# Designing a minibinder against a Rhodovibrionaceae PAS domain protein

A tryptophan in a short helix near the C-terminus marks the binding site on this target, a PAS domain S-box-containing protein from Rhodovibrionaceae. Around it lie nonpolar side chains, a loop arginine and a second helix.

Target sequence: MLLDEAYARITDAERERSFVMSDPARPDNPIVFANDAFLRLTGYARDEVMGHNCRFLQTPETDGASAAALREAMTQPTAITVDILNRAKDGTPFWNRLRIRPIFGDDGSLENFVGVQNPINADDVRASPLWGIASMAM

Starting binder, 69 residues: SKSFPVRLLQTAADKYPQNKDKYLKKLKEVEEIIDSKDSGEEKAQKAYKIFRKLYKEDPDLKKFIDSKF

A model of the two together, with the target as the first chain:
Amino acid sequence: MLLDEAYARITDAERERSFVMSDPARPDNPIVFANDAFLRLTGYARDEVMGHNCRFLQTPETDGASAAALREAMTQPTAITVDILNRAKDGTPFWNRLRIRPIFGDDGSLENFVGVQNPINADDVRASPLWGIASMAM
Amino acid sequence: SKSFPVRLLQTAADKYPQNKDKYLKKLKEVEEIIDSKDSGEEKAQKAYKIFRKLYKEDPDLKKFIDSKF
């Protein structure tokens, strides 16, 4: 996916943040675009990210209910926001207020997901899966 | 089509008909939040308060949500 194709499908606010785009038509919904802010946030090189499902950022300590809520949202599909524990390439954990939303073509077909990462302080974490459900009202 | 939090409450109303009127009342409240001019964050906070109260006070809805997540 080219940069101008990715930017045409997202909002100005999303363009200013760390983001990835995935292709759900391919096996396991791989990342097909990642911006420079994402690479700086996570410490991965572009070739390490491309073609992988973004769950590689999760850890054994990542909450199972939050991960299940993400899977449910992607199956519906619907937008969701969850606070999820991620780990950078160097092993540094960080809390990510992750927003994922579907992108539909003009014919109503699901073309992509965009995932926007926002690092947050641990004190601001919303641990309940009810926040994921509530965020689908957005 | 209807958003997932609305569909979740509709499905719960169908599964637990003894609670149907309560769930459909909350469903209408969630629809009003979605259709409001509030920011996305304000909508999420208002919807969270609805689901948190139901989850705390309604064992059938708690069980239903827990079975999905």

Every structure and every effect described here comes from computational prediction, and none has been measured. Each round mutates the template, meaning the best design so far. Mutations are always in the binder, and the residues they are said to contact are the target's.

## 1. A47I/S67K

A47, in binder helix 3, rests on the target's A134, while S67 has no lasting contact. The pair is predicted to stabilize the complex and is carried forward. I47 still meets A134, and binder F69 gains A68. Isoleucine may fill the space over the small alanine better, though neither mutation is tested alone.

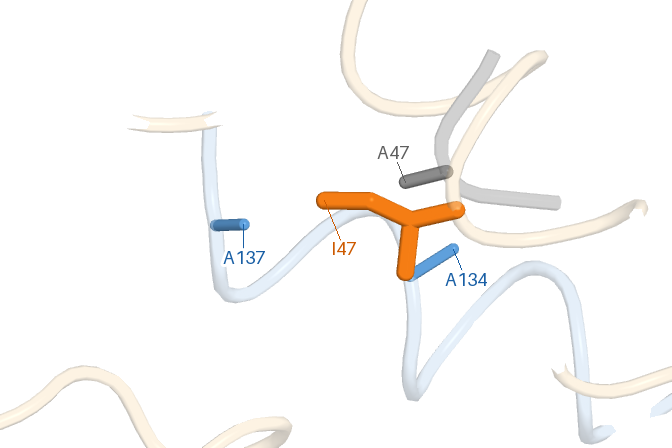
A47I beside A134 and A137, with the old side chain gray, the new one orange and target residues blue. In every panel, a dashed line is a polar contact in that particular model; only those that persist from model to model count as bonds in the text.

## 2. Q45D/L61F

Q45 lies against W131, and L61, in helix 4, has no steady partner. This binder is predicted to bind more strongly than the template and replaces it. D45 forms a salt bridge with R126 as binder E41 loses its own, and binder Y48 gains R126 and a hydrogen bond to the A127 backbone. F61 makes no steady contact, so the rearrangement around the arginine is the likelier cause.

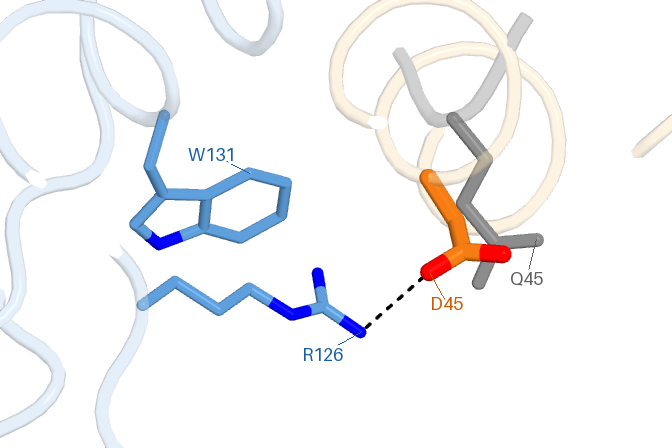
Q45D with target R126 and W131.

## 3. F4I/D45K

F4, in helix 1, touches E72, I133 and M136, and D45 pairs with R126. Predicted affinity after these mutations is greatly reduced. I4 meets Q76, T78 and M136, while K45 puts a positive charge beside R126. Repulsion in place of a salt bridge probably hurts, although I4 may contribute.

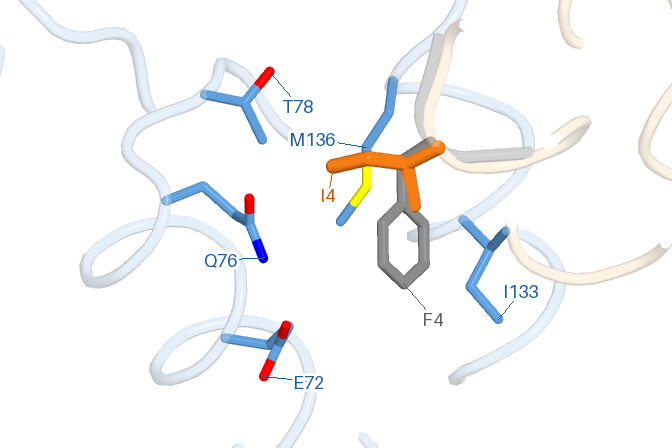
F4I with target E72, Q76, T78, I133 and M136.

## 4. Y48W

Y48, in helix 3, contacts R126, L130 and W131 and hydrogen-bonds to the A127 backbone. Compared with the template, the mutant shows a predicted gain in affinity, and it becomes the new template. W48 trades A127 for S128 and keeps the other partners, while binder F61 now reaches L130. The broader ring seems to be worth more than the lost hydrogen bond.

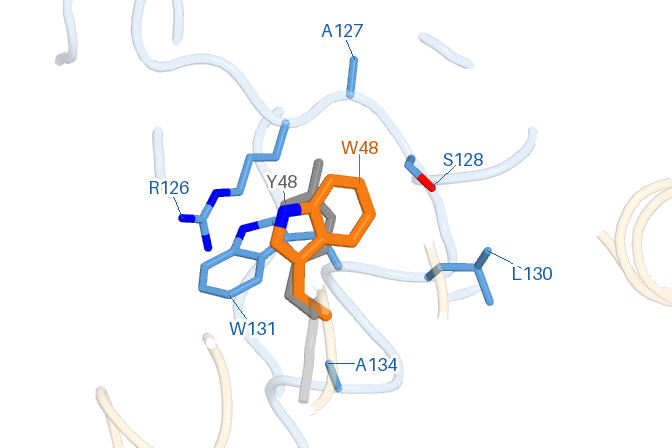
Y48W with target R126, A127, S128, L130, W131 and A134.

## 5. P5E/W48F

P5, in helix 1, touches I133, and W48 spans R126, S128, L130 and W131. With both mutated, predicted affinity falls sharply. E5 adds M136 and a hydrogen bond to the A137 backbone, but F48 keeps only L130 and W131. The binder shifts and D45 loses its salt bridge, perhaps because the smaller ring no longer supports R126.

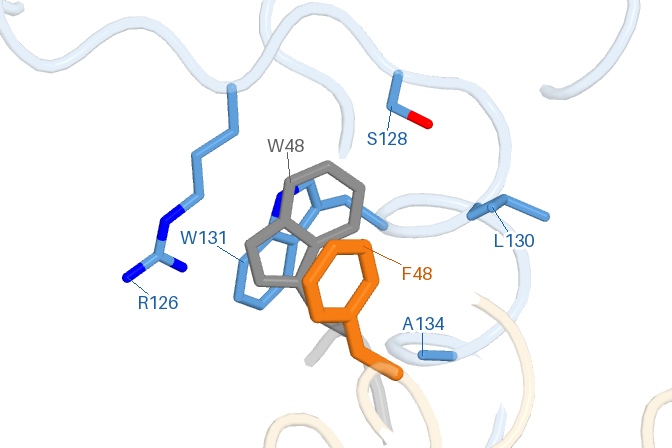
W48F with target R126, S128, L130, W131 and A134.

## 6. I34Y/G40M

I34, in helix 2, rests on A137, and G40, in helix 3, grazes M138. Following these mutations, the binder is expected to bind far more weakly. Both new side chains meet M138, which binder A44 no longer touches. The added bulk may crowd the target's C-terminal end.

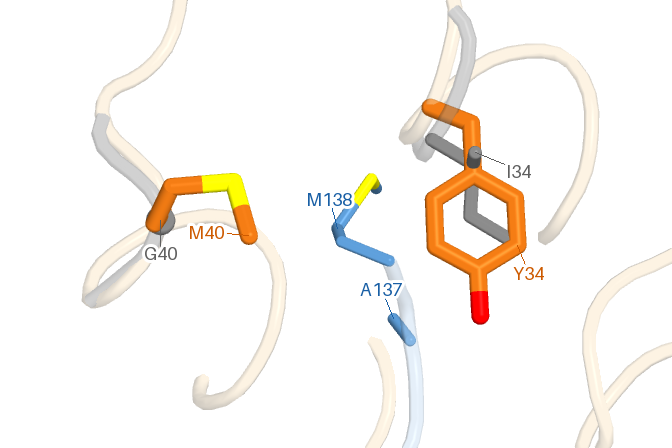
I34Y/G40M with target A137 and M138.

## 7. P5L/W48Y

P5 sits on I133, and W48 lies between R126 and W131. The pair is predicted to destabilize the complex. L5 touches I133 and A137, and Y48 recovers the A127 hydrogen bond but lacks S128. This reverses round 4, so losing tryptophan is the likely cost.

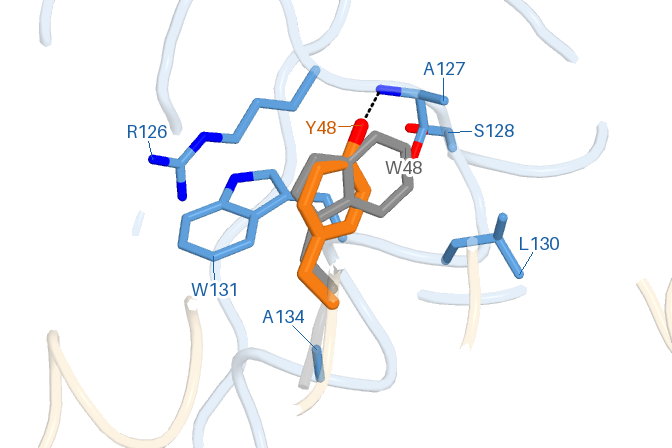
W48Y with target R126, A127, S128, L130, W131 and A134.

## 8. A44Y

A44, in helix 3, nestles among W131, S135 and M138. This binder is modelled as binding much more weakly than the template. Y44 hydrogen-bonds to W131 and adds A134, yet binder W48 loses R126 and S128. A large ring in this snug spot probably disturbs the neighboring packing by more than its hydrogen bonding repays.

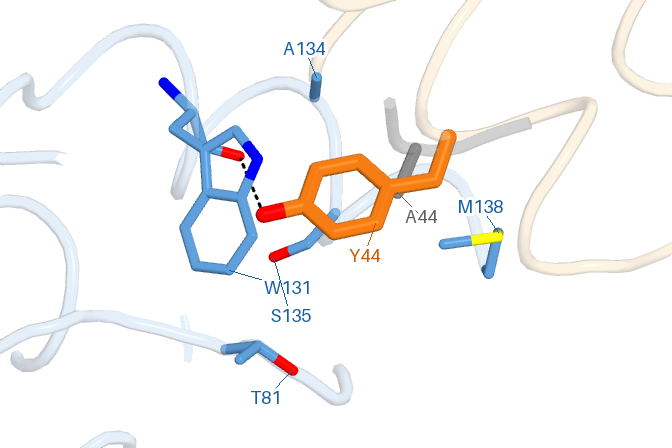
A44Y with target T81, W131, A134, S135 and M138.

## 9. L8I

L8, in helix 1, only brushes L130 and I133. Computed affinity after L8I is reduced. I8 brushes I133 alone, while binder W48 loses S128 and binder F51 loses A134. Branching nearer the backbone may alter how the binder's own helices fit together.

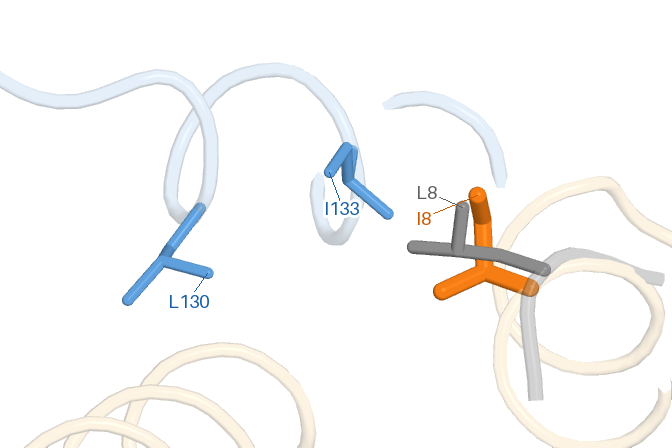
L8I with target L130 and I133.

## 10. L8F/F69I

L8 skims L130 and I133, and the terminal F69 contacts A65, A68, A69, P129 and I133. Relative to the template, the mutant shows a predicted loss of affinity. F8 settles on I133, I69 keeps only P129, and binder F4 leaves E72 and Q76. Either crowding at position 8 or thinner coverage of the target could be responsible.

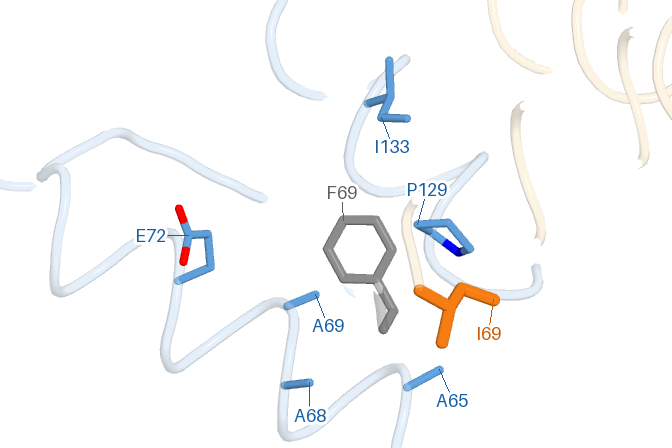
F69I with target A65, A68, A69, E72, P129 and I133.

## 11. R7H/F69M

R7, in helix 1, hydrogen-bonds to Q76, and F69 bridges the site's two helices. With these mutations, modelled affinity falls. H7 has no steady partner, and M69 retains just P129 and I133. Withdrawal from the target helix bearing Q76 may matter, but the two effects cannot be separated.

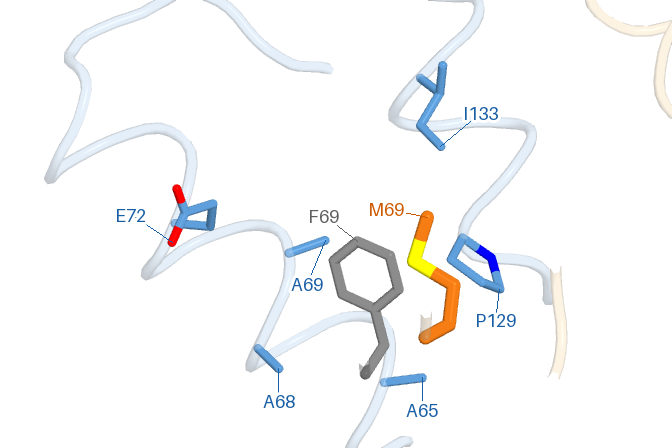
F69M with target A65, A68, A69, E72, P129 and I133.

## 12. F4A/F69N

F4 touches E72, Q76, I133 and M136, so like F69 it spans both helices of the site. Following the change, the binder is predicted to bind about as strongly as before, and the template stays. A4 keeps only M136, N69 keeps only P129, and binder R7 loses Q76. The contacts do not explain this tolerance, which cautions against blaming similar losses in rounds 10 and 11.

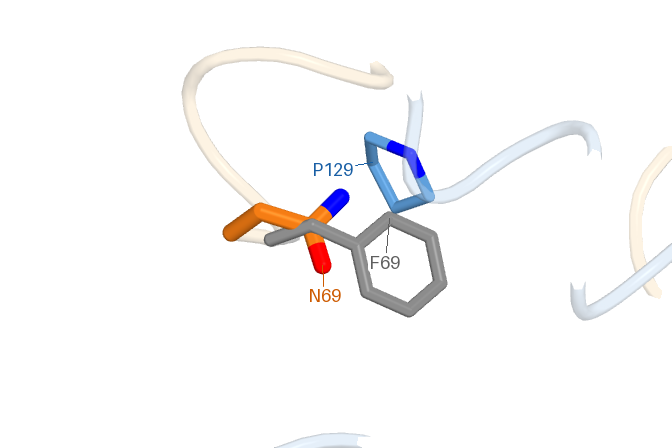
F69N with target P129, the old binder laid onto the new pose.

## 13. P5L/E32K

P5 contacts I133, while E32, in helix 2, has no regular target partner. The pair leaves the predicted stability of the complex about unchanged and is not kept. L5 adds M136, and K32 stays free. Leucine appears acceptable here, which supports W48Y as the cost in round 7.

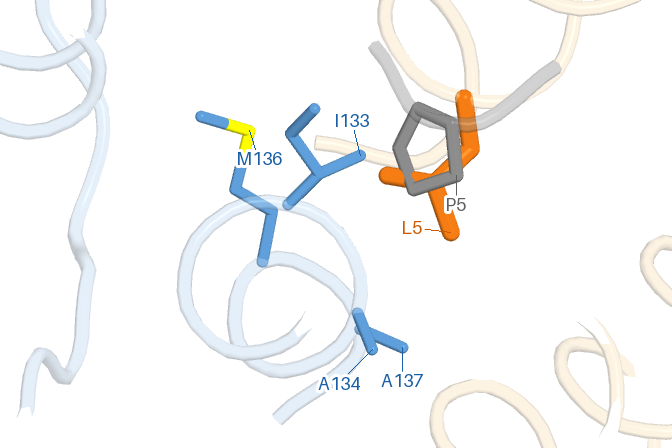
P5L with target I133, A134, M136 and A137.

## 14. I47D

I47 covers A134. This binder is predicted to bind far more weakly than the template. D47 lies against I133 instead, and binder F61 loses L130. Burying a carboxylate against a nonpolar surface probably strips it of water without supplying a compensating partner.

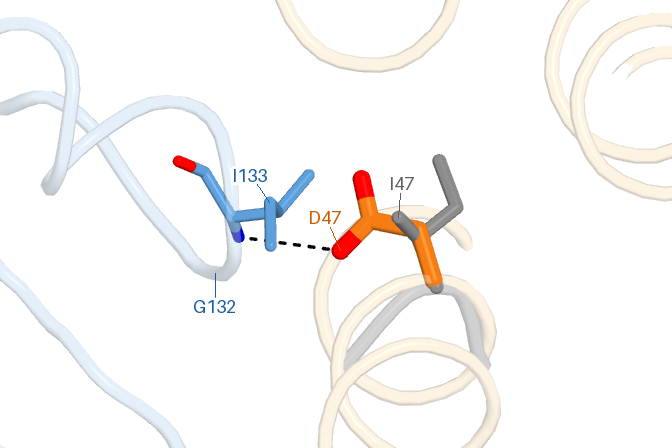
I47D with target G132 and I133, the old binder laid onto the new pose.

## 15. P5F/F61I

P5 meets I133, and F61 meets L130. Predicted affinity afterward is greatly reduced. The binder cannot be placed reliably on the target, so there are no trustworthy contacts to explain the loss or assign it to either mutation.

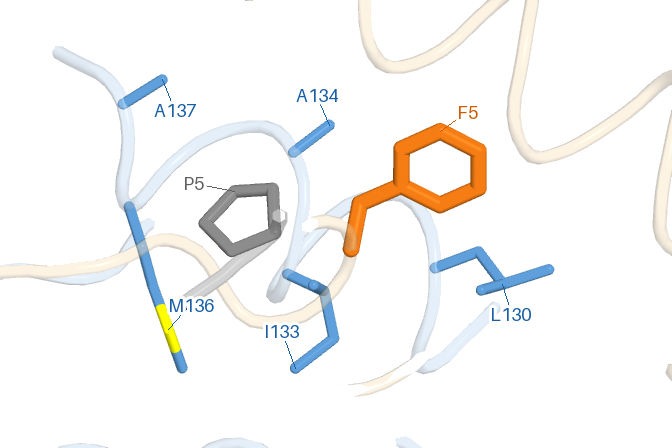
P5F with target L130, I133, A134, M136 and A137, the variant laid onto the earlier design's pose.

## 16. F51L/F61M

F51, in helix 3, covers L130, I133 and A134, and F61 touches L130. Compared with the template, which is retained, the mutant shows essentially no change in predicted affinity. L51 keeps the same partners, while M61 loses steady contact. Position 51 seems to need nonpolar bulk more than an aromatic ring.

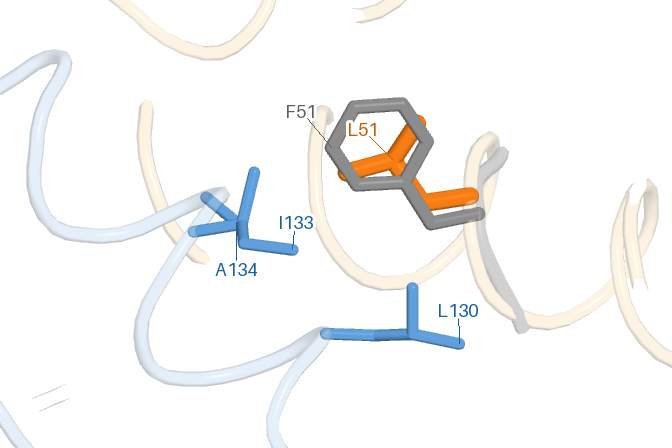
F51L with target L130, I133 and A134.

## 17. S3V/D45E

S3, in the opening loop, makes no lasting contact, and D45 pairs with R126. With these mutations, computed affinity holds roughly steady, and the template stands. V3 finds no partner, and E45 preserves the salt bridge, suggesting that charge matters more than length here.

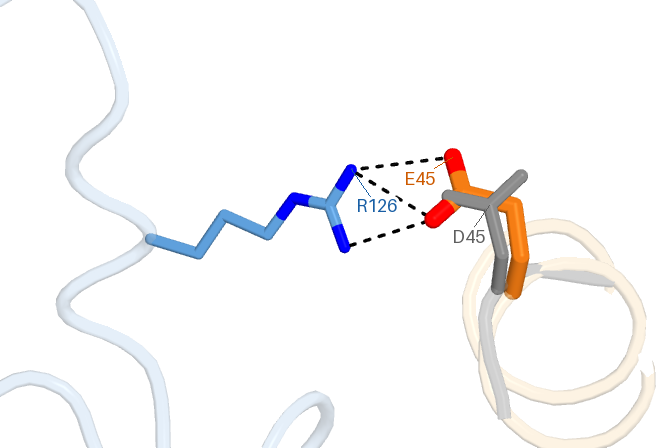
D45E with target R126.

## 18. A44N/F69M

A44 fits against W131, S135 and M138, and F69 lies across both helices of the site. Following these mutations, the binder is expected to bind much more weakly. N44 hydrogen-bonds to the S135 backbone, and M69 touches A68, E72 and I133. As in round 8, binder W48 loses S128, so crowding at position 44 is plausible, though M69 may share the cost.

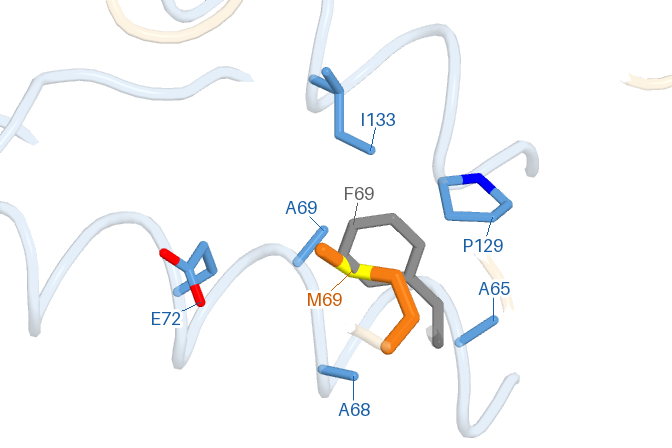
F69M with target A65, A68, A69, E72, P129 and I133.

## 19. E41Q/F69N

E41, in helix 3, just reaches M138, and F69 contacts A65, A68, A69, P129 and I133. The pair is predicted to destabilize the complex severely. Q41 grazes W131 and M138, N69 grazes P129, and binder F4 and R7 let go of Q76. Since F69N is tolerated alongside F4A, the cause may be the lost negative charge or the particular combination; the contacts do not settle it.

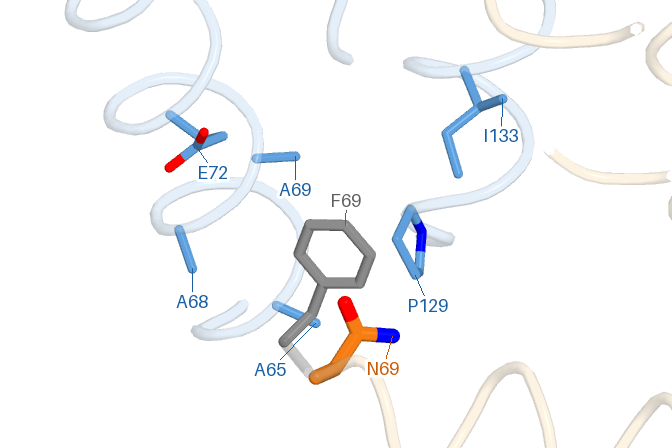
F69N with target A65, A68, A69, E72, P129 and I133.

## The final design

The best design is the template from round 4, carrying Q45D/A47I/Y48W/L61F/S67K. It is predicted to bind far more strongly than the starting binder, and its interface is modelled with confidence.

Final sequence: SKSFPVRLLQTAADKYPQNKDKYLKKLKEVEEIIDSKDSGEEKADKIWKIFRKLYKEDPDFKKFIDKKF

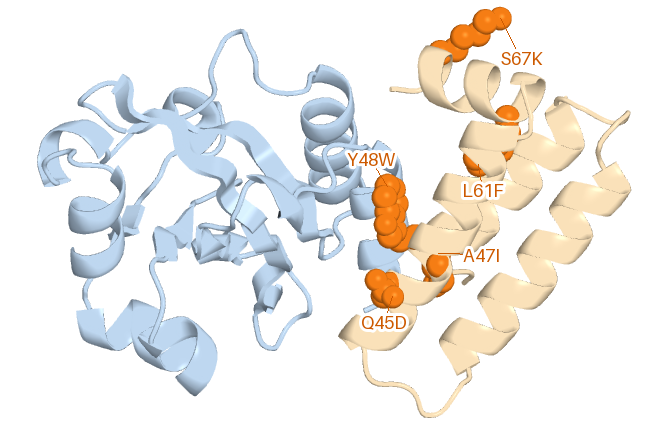
The whole final complex, with the target pale blue, the binder pale orange and side chains that differ from the start as orange spheres.

## What this target wants

The predictions favor an interface carried by binder helix 3, laid along the target from R126 to M138. Position 48 does best with tryptophan, whose broad ring reaches both the R126 loop and L130 and W131. Position 45 suits either aspartate or glutamate opposite R126. Position 47 suits a nonpolar side chain such as isoleucine over A134, position 51 accepts phenylalanine or leucine, and position 44 does best as a small alanine.

Binder F4, R7 and F69 extend the interface to the target helix running from A65 to Q76. Their role is less certain: most variants lacking F69 fare worse, but all carry a second mutation, and one sheds these contacts at no clear predicted cost. Leucine is the best residue tried at position 8.

The predictions argue against aspartate at 47 and larger side chains at 44, even ones that add hydrogen bonds. On the evidence of paired mutations, they also disfavor a positive charge at 45, phenylalanine at 48, and added bulk at 34 and 40 beside the target's M138.